Designing a nanobody against a DUF2185 domain protein

The target is the DUF2185 domain-containing protein from Nocardioides bruguierae.

Target sequence: MDEEHGAETDPRTDPRTGAGLGVSVSRRVHEGERPGYVVRDEPLGPHDSGWQLLVGDETPAELDDPFAIAVLPLAEVARRWPALAAVLRDGPLGGEWVRDAASGRYVPRPGEA

Starting nanobody, numbered sequentially rather than by an antibody scheme: QVQLVESGGGLVQAGGSLRLSCAASGSSSRIDIMGWYRQAPGKQREVVATSDIFGRTYYADSVKGRFTISRDNDKNTVDLQMNNLKPEDTADYYCRANSDEDYDEWDDYWGQGTQVTVSS

Here is the predicted structure of the unmutated complex.
């Protein structure tokens, strides 16, 4: 199942063809690092899921470059990281989640003090 | 490989408008971010505006309110509407795009540029 099949994206799920929803990911997440920080912002259009995934320790340089954010189909994110499926299905707009290393679960980020 | 072709440059008087267009073509159709950079004579290349596949935009402070970027994901084109042009907008304008073949290969591409000259 560890496939190198990324050669063609299913048009029905590819946001670049207008068929599905896209997730913004940092370059490190795109390259395979496990997401540690997840946020859902307001979608900008019908193909933007509003989800953003970071490892959680990206440097300011990694975050400030407009060309350093990639897009993955929502279905691909769910396939690569099954532990996110419940958050991606149920998580509200404005929500933030952090991966708990001990449990492997994505838990809501505590409110700010 | 991705090829970027710019068009729409030219000579315009201050206060006028121009619309630049950039089309991406080639062996990859997985274009994530497209945008415009510019380089004035003797200066370093700088970002002007970018748009991701969702329409999220970035604008340099010097062009906010005057320039509008728009993107057509079906055609893989990005346009830059430039209004209220000033002599300091004079530069070569370059299209930039990244592609992500197979969701595991991320490459940047640049066009050859189109000249914009704003006269007073």
């Amino acid at each position: 199942m560890d496939e190198e099949h990324g050669a063609e994206t299913d048009p029905r799920t590819d946001p670049r063809t207008g068929a599905g929803l896209g997730v913004s990911v940092s370059r490190r997440v795109h390259e395979g690092e496990r997401p540690g920080y997840v946020v859902r912002d307001e979608p900008l259009g019908p193909h933007d899921s509003g989800w953003q995934l970071l490892v959680g320790d990206e440097t300011p340089a990694e975050l400030d470059d407009p060309f350093a954010i990639a897009v993955l189909p929502l279905a691909e994110v769910a396939r690569r990281w099954p532990a996110l499926a419940a958050v991606l299905r149920d998580g509200p707009l404005g929500g933030e989640w952090v991966r708990d290393a001990a449990s492997g679960r994505y838990v809501p980020r505590p409110g700010e003090a | 490989q991705v090829q970027l072709v710019e068009s729409g440059g030219g000579l315009v008087q201050a206060g006028g408008s121009l619309r630049l267009s950039c089309a991406a073509s080639g062996s990859s159709s997985r274009i994530d971010i497209m945008g415009w950079y510019r380089q004035a004579p003797g200066k370093q290349r700088e970002v002007v505006a970018t748009s991701d596949i969702f329409g999220r935009t970035y604008y340099a402070d010097s062009v906010k309110g005057r320039f509008t970027i728009s993107r057509d994901n079906d055609k893989n084109t990005v346009d830059l509407q430039m209004n209220n042009l000033k002599p300091e907008d004079t530069a070569d304008y370059y299209c930039r795009a990244n592609s992500d073949e197979d969701y595991d290969e991320w490459d940047d591409y640049w066009g050859q540029g189109t000249q914009v000259t704003v006269s007073s």

All structures and binding effects described here are computed predictions, not laboratory measurements.

Problem: What happens when the binder's CDR1 takes two mutations, Asp32 to Gln and Ile33 to Ala?

Solution: The pair is predicted to strengthen binding greatly and becomes the running best. Asp32 hardly reaches the target, whereas the longer, neutral Gln32 rests against target Ala70 and hydrogen-bonds to the backbone of target Val71. Ala33 keeps isoleucine's contact with target Phe67 and adds target Pro66 as the binder shifts. A smaller side chain may let the loop settle, though neither mutation can be credited separately.

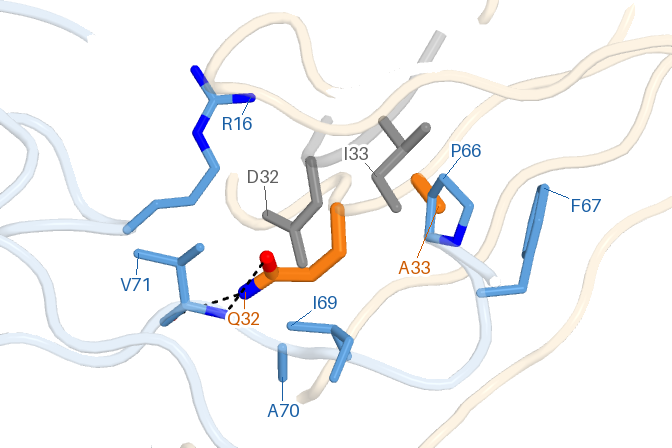
Ile33 to Ala and Asp32 to Gln near target Pro66, Phe67, Ala70 and Val71, with old side chains gray, new ones orange and target residues blue. In every panel, a dashed line is a polar contact in that particular model; only those that persist from model to model count as bonds in the text.

Problem: How does Met34 to Phe, also in CDR1, affect the running best?

Solution: Predicted binding weakens, so Met34 stays. Either side chain only grazes target Phe67. Elsewhere, binder Ile31 loses its backbone hydrogen bond to target Arg16, while binder Asp104 gains a salt bridge with target Arg80. These contacts offer no clear explanation.

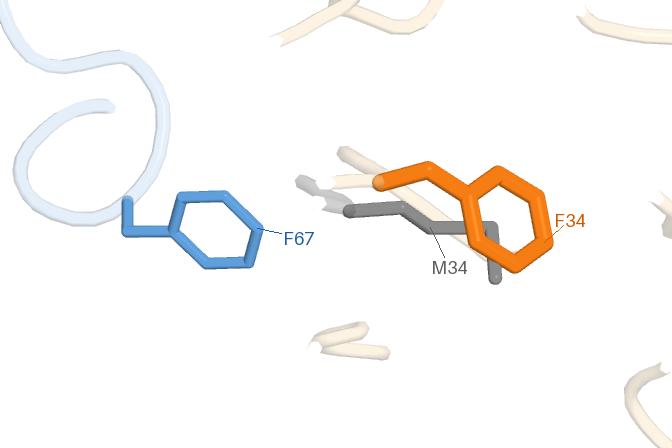
Met34 to Phe beside target Phe67.

Problem: What does Gln32 to Glu do, placing a negative charge in CDR1?

Solution: It is predicted to weaken binding and is dropped. Glu32 keeps the hydrogen bond to target Val71 and forms a salt bridge with target Arg16, but leaves target Ala70. Binder Arg30 and Ile31 lose hydrogen bonds too, suggesting that the charge pair does not repay the rearrangement.

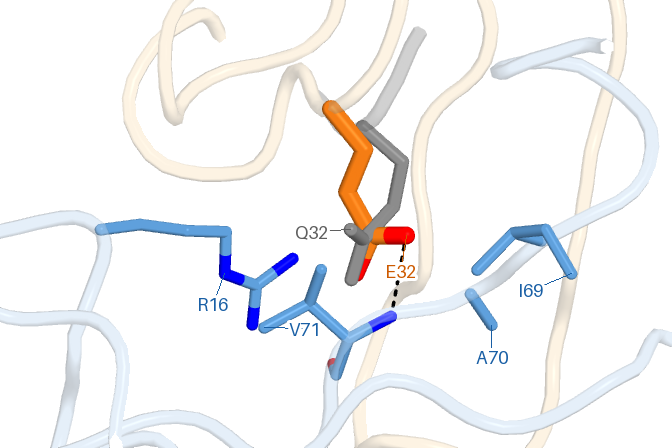
Gln32 to Glu among target Arg16, Ala70 and Val71.

Problem: In CDR3, what follows from Arg96 to Leu with Asp104 to Tyr?

Solution: Binding is expected to weaken, and neither is kept. Leu96 still lies against target Phe67 and removes a positive charge near target Arg27. Tyr104 hydrogen-bonds to target Glu76 and leans on target Arg80, where aspartate made little contact. The contacts look favorable and do not account for the result.

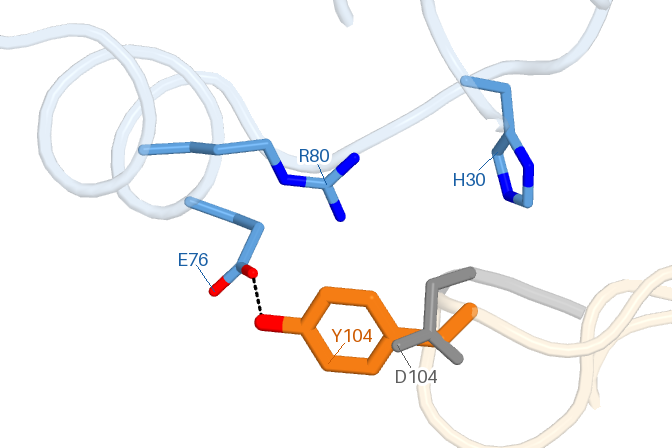
Asp104 to Tyr near target His30, Glu76 and Arg80.

Problem: How does the binder fare with Ser29 to Tyr in CDR1 and Glu101 to Arg in CDR3?

Solution: This step weakens predicted binding and is set aside. Ser29 sits against target Pro15, but the bulky Tyr29 finds no stable partner, and binder Arg30 and Ile31 lose hydrogen bonds. Position 101 makes no lasting contact either way, so disturbance of CDR1 is plausible but unproven as the cause.

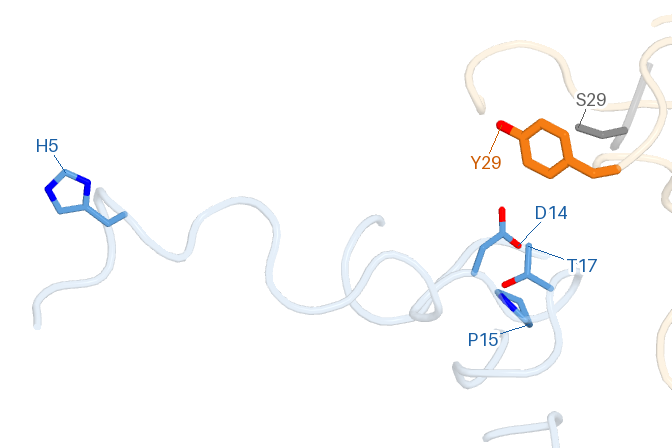
Ser29 to Tyr near target Asp14, Pro15 and Thr17.

Problem: What if CDR2 loses two charges, through Asp52 to Asn and Arg56 to Leu?

Solution: Binding is predicted to strengthen, making this the running best. Leu56 gives up arginine's hydrogen bond to target Ser24, keeps target Leu44 and adds target Pro66, both nonpolar partners suited to leucine. Asn52, like the aspartate, touches the target only lightly. Binder Asn73 and Asn76 also gain hydrogen bonds to target Arg16, so the benefit may have several sources.

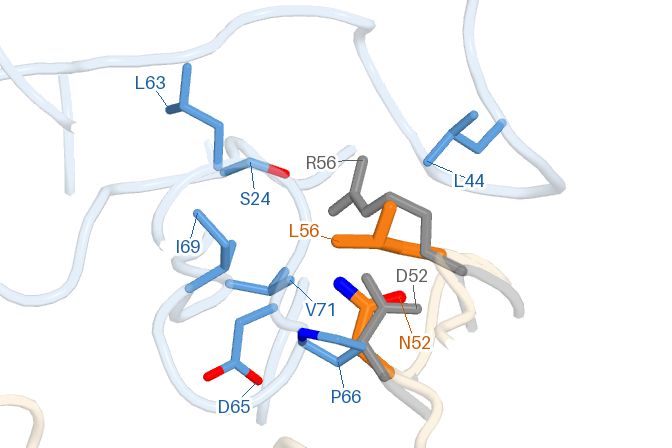
Arg56 to Leu and Asp52 to Asn near target Ser24, Leu44, Pro66 and Ile69.

Problem: What is the effect of a larger ring in CDR2, Phe54 to Trp?

Solution: Modelled binding weakens, and the mutation is discarded. Trp54 retains phenylalanine's contacts with target Gly22, Asp48 and Val71 but loses target Thr17 and His47. The larger ring probably fits this site less well.

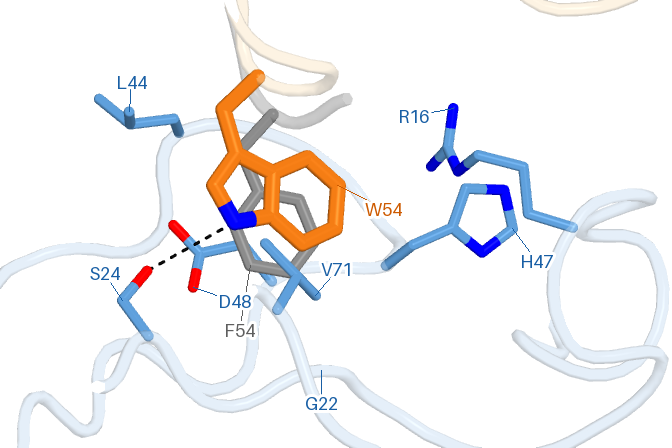
Phe54 to Trp among target Gly22, His47, Asp48 and Val71.

Problem: What comes of Ile31 to Leu in CDR1 together with Leu56 to Ala in CDR2?

Solution: The pair is predicted to weaken binding sharply and is not carried forward. Position 31 loses its backbone hydrogen bond to target Arg16. Ala56 still meets target Leu44 but seems too short for target Pro66. Binder Gln32 also leaves target Ala70, so both loops may contribute.

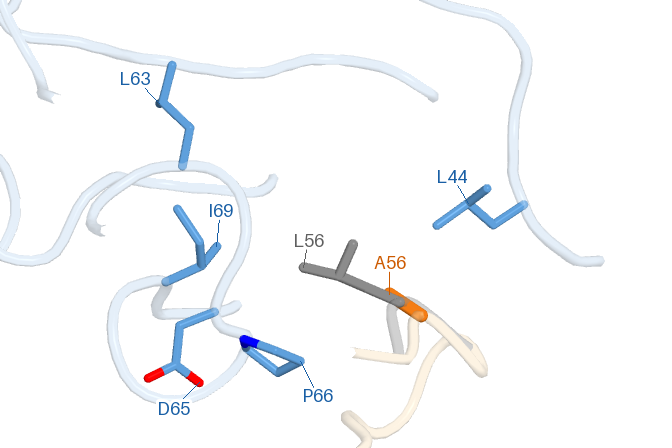
Leu56 to Ala near target Leu44 and Pro66.

Problem: How about Leu56 to His in CDR2 with Asp108 to Ser in CDR3?

Solution: Predicted binding weakens greatly, leaving the running best unchanged. His56 only brushes target Leu44 and Pro66, and position 108 loses its faint contact with target Phe67. A polar ring may suit leucine's nonpolar patch poorly, although this step does not isolate it.

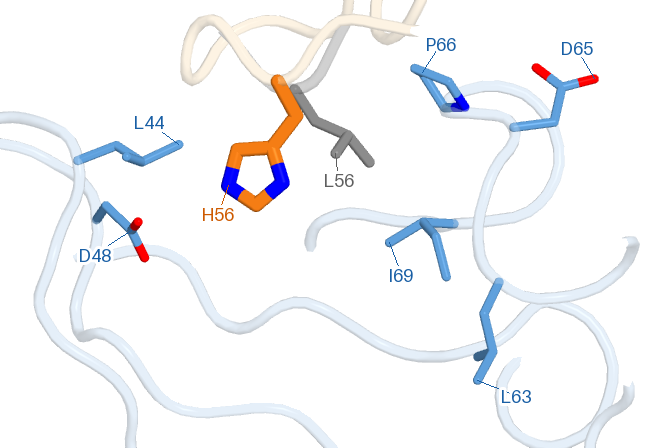
Leu56 to His near target Leu44 and Pro66.

Problem: What do Gly35 to Met in CDR1 and Asp108 to Arg in CDR3 do together?

Solution: They are predicted to weaken binding severely, and both are dropped. The original residues each skim target Phe67, so longer side chains might crowd it. The variant cannot be placed reliably on the target, however, which leaves that idea a guess.

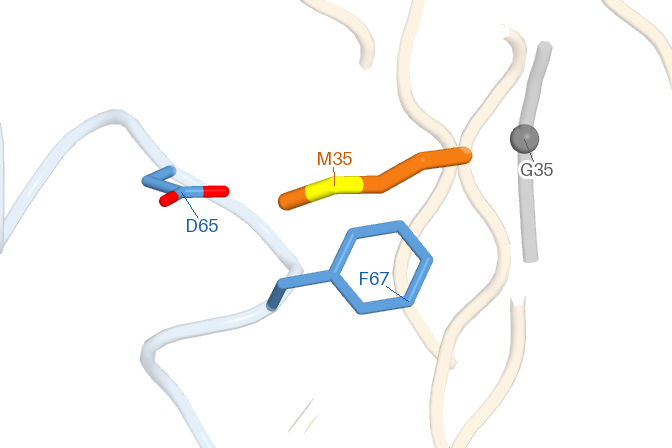
Gly35 to Met near target Asp65 and Phe67, with the variant laid onto the earlier design's pose.

Problem: Where do Ile53 to Tyr in CDR2 and Trp106 to Lys in CDR3 lead?

Solution: Binding is expected to weaken greatly, so neither stays. Trp106 covers target Arg27, Ile69 and Ala70, whereas Lys106 loses that packing and brings a positive charge near the same arginine. Tyr53 trades target Arg16 and Val71 for target His47. Lost packing and charge repulsion could both matter.

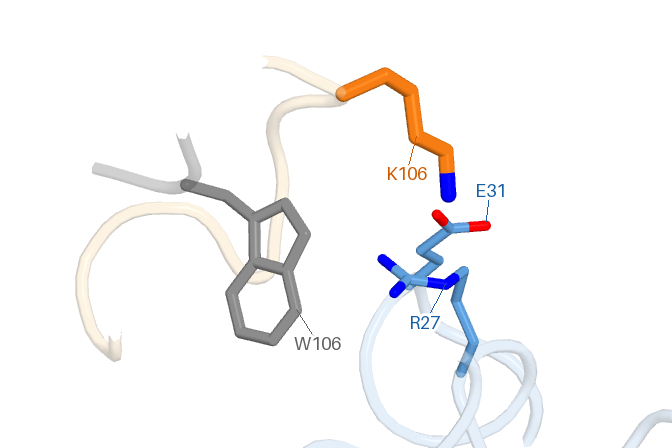
Trp106 to Lys near target Arg27 and Glu31, with the old binder laid onto the new pose.

Problem: What is the effect of removing a ring from CDR2, Phe54 to Leu?

Solution: This mutation is predicted to strengthen binding and joins the running best. Leu54 lets go of target Thr17 but holds target Gly22, His47, Asp48 and Val71. Binder Asn52 now nestles against target Pro66, binder Leu56 reaches target Ile69, and binder Asp104 pairs with target Arg80. The compact side chain may seat CDR2 better, outweighing some lost CDR1 contacts.

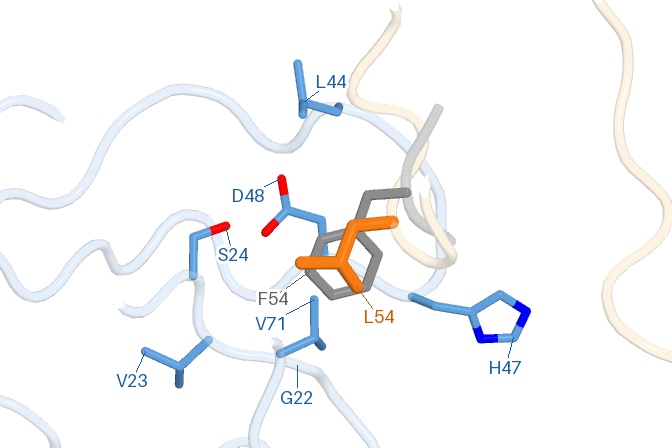
Phe54 to Leu among target Gly22, His47, Asp48 and Val71.

Problem: How does this design respond to Asn52 to Ser in CDR2 and Asp104 to Glu in CDR3?

Solution: Its predicted binding weakens, and the pair is set aside. Glu104 preserves the salt bridge with target Arg80. The shorter Ser52 scarcely reaches target Pro66, and binder Leu56 loses target Ile69, which hints at looser CDR2 packing.

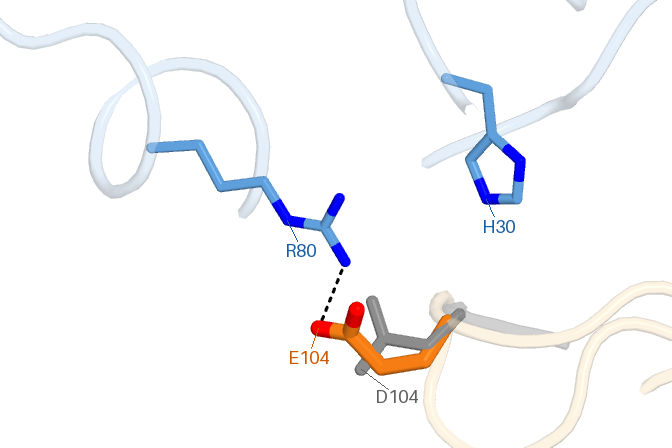
Asp104 to Glu near target His30 and Arg80.

Problem: What if Asn52 to Ser comes instead with Leu56 to Phe, in the same loop?

Solution: The combination is predicted to weaken binding and is not kept. The binder shifts, with Ser52 still against target Pro66. Phe56 keeps target Leu44 but exchanges target Pro66 and Ile69 for target Asp48, and binder Tyr58 moves from target Pro66 to Asp64. Trading nonpolar partners for acidic ones may be the cost.

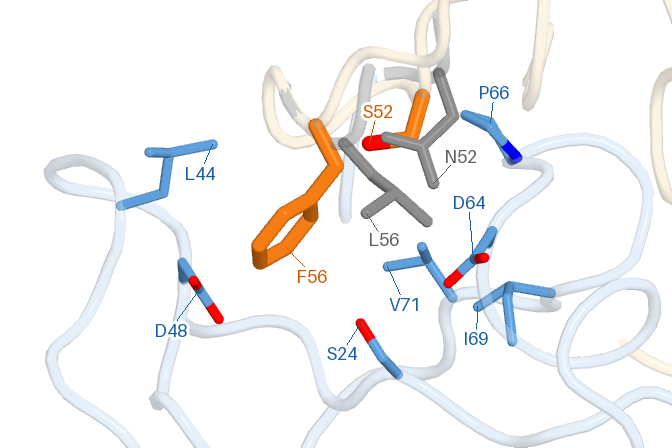
Leu56 to Phe and Asn52 to Ser near target Leu44, Asp48, Pro66 and Ile69.

Problem: What does Leu54 to Met do in CDR2?

Solution: Computed binding weakens, so Leu54 remains. Met54 keeps target Gly22, Asp48 and Val71 but, like tryptophan earlier, misses target His47. Branched leucine may match the site better than a flexible, unbranched chain.

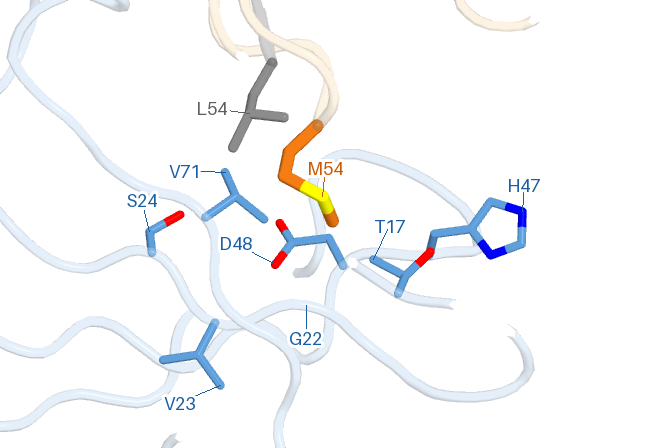
Leu54 to Met among target Gly22, His47, Asp48 and Val71.

Problem: How do the adjacent CDR2 mutations Leu56 to Phe and Thr57 to Leu turn out?

Solution: They are predicted to weaken binding and are discarded. Phe56 lies against target Ser24 and Leu44 but again loses target Pro66 and Ile69. Position 57 only grazes that proline either way, and binder Ala33 slips off it. The ring may be too bulky, though it is never tried alone.

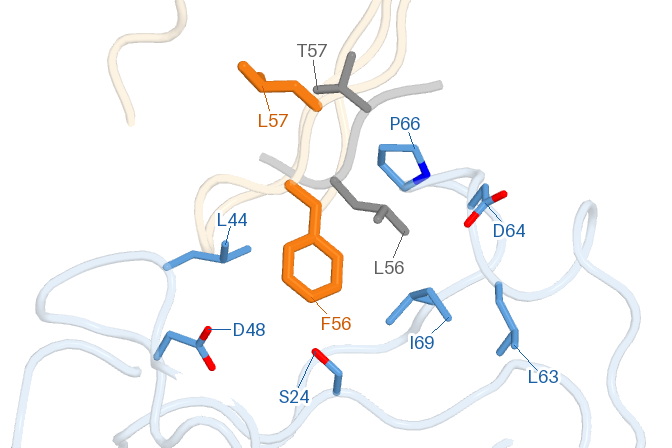
Leu56 to Phe and Thr57 to Leu near target Ser24, Leu44, Pro66 and Ile69.

The overall best design carries Asp32 to Gln, Ile33 to Ala, Asp52 to Asn, Phe54 to Leu and Arg56 to Leu. Together they are predicted to strengthen binding greatly over the start, with a confidently modelled interface.

Final sequence: QVQLVESGGGLVQAGGSLRLSCAASGSSSRIQAMGWYRQAPGKQREVVATSNILGLTYYADSVKGRFTISRDNDKNTVDLQMNNLKPEDTADYYCRANSDEDYDEWDDYWGQGTQVTVSS

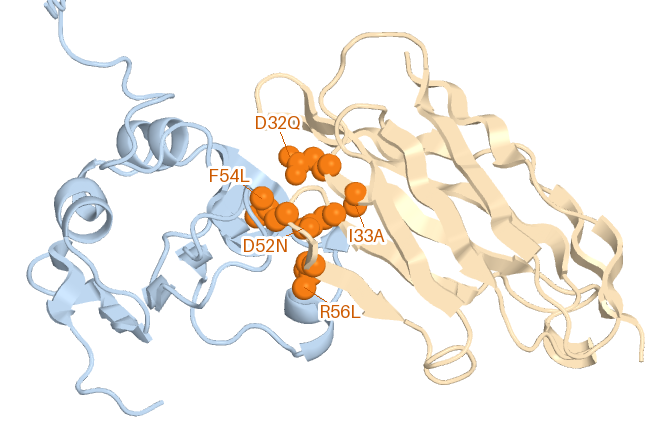
The whole final complex, with the target pale blue, the binder pale orange and side chains that differ from the start as orange spheres.

The predictions favor a binder that fits closely around the target's largely nonpolar stretch from Pro66 to Val71. Binder Ala33, Thr50, Asn52, Tyr58, Arg96 and Asn98 between them cover target Pro66 and Phe67. In CDR1, the preferred pairing is a small residue at 33 and a neutral glutamine at 32 that hydrogen-bonds to the backbone of target Val71. In CDR2, it is asparagine at 52 with medium, branched leucines at 54, against target His47 and Val71, and at 56, across target Leu44, Pro66 and Ile69. In CDR3, aromatic Tyr103 and Trp106 supply broad packing, and acidic Asp104 pairs with target Arg80.

Single mutations argue against glutamate at binder position 32, phenylalanine at 34, and tryptophan or methionine at 54. Paired ones caution, less directly, against alanine, histidine or phenylalanine at 56, serine at 52, lysine at 106, and long side chains at 35 and 108. Overall, the predictions appear to reward snug packing more reliably than added bulk or a new salt bridge.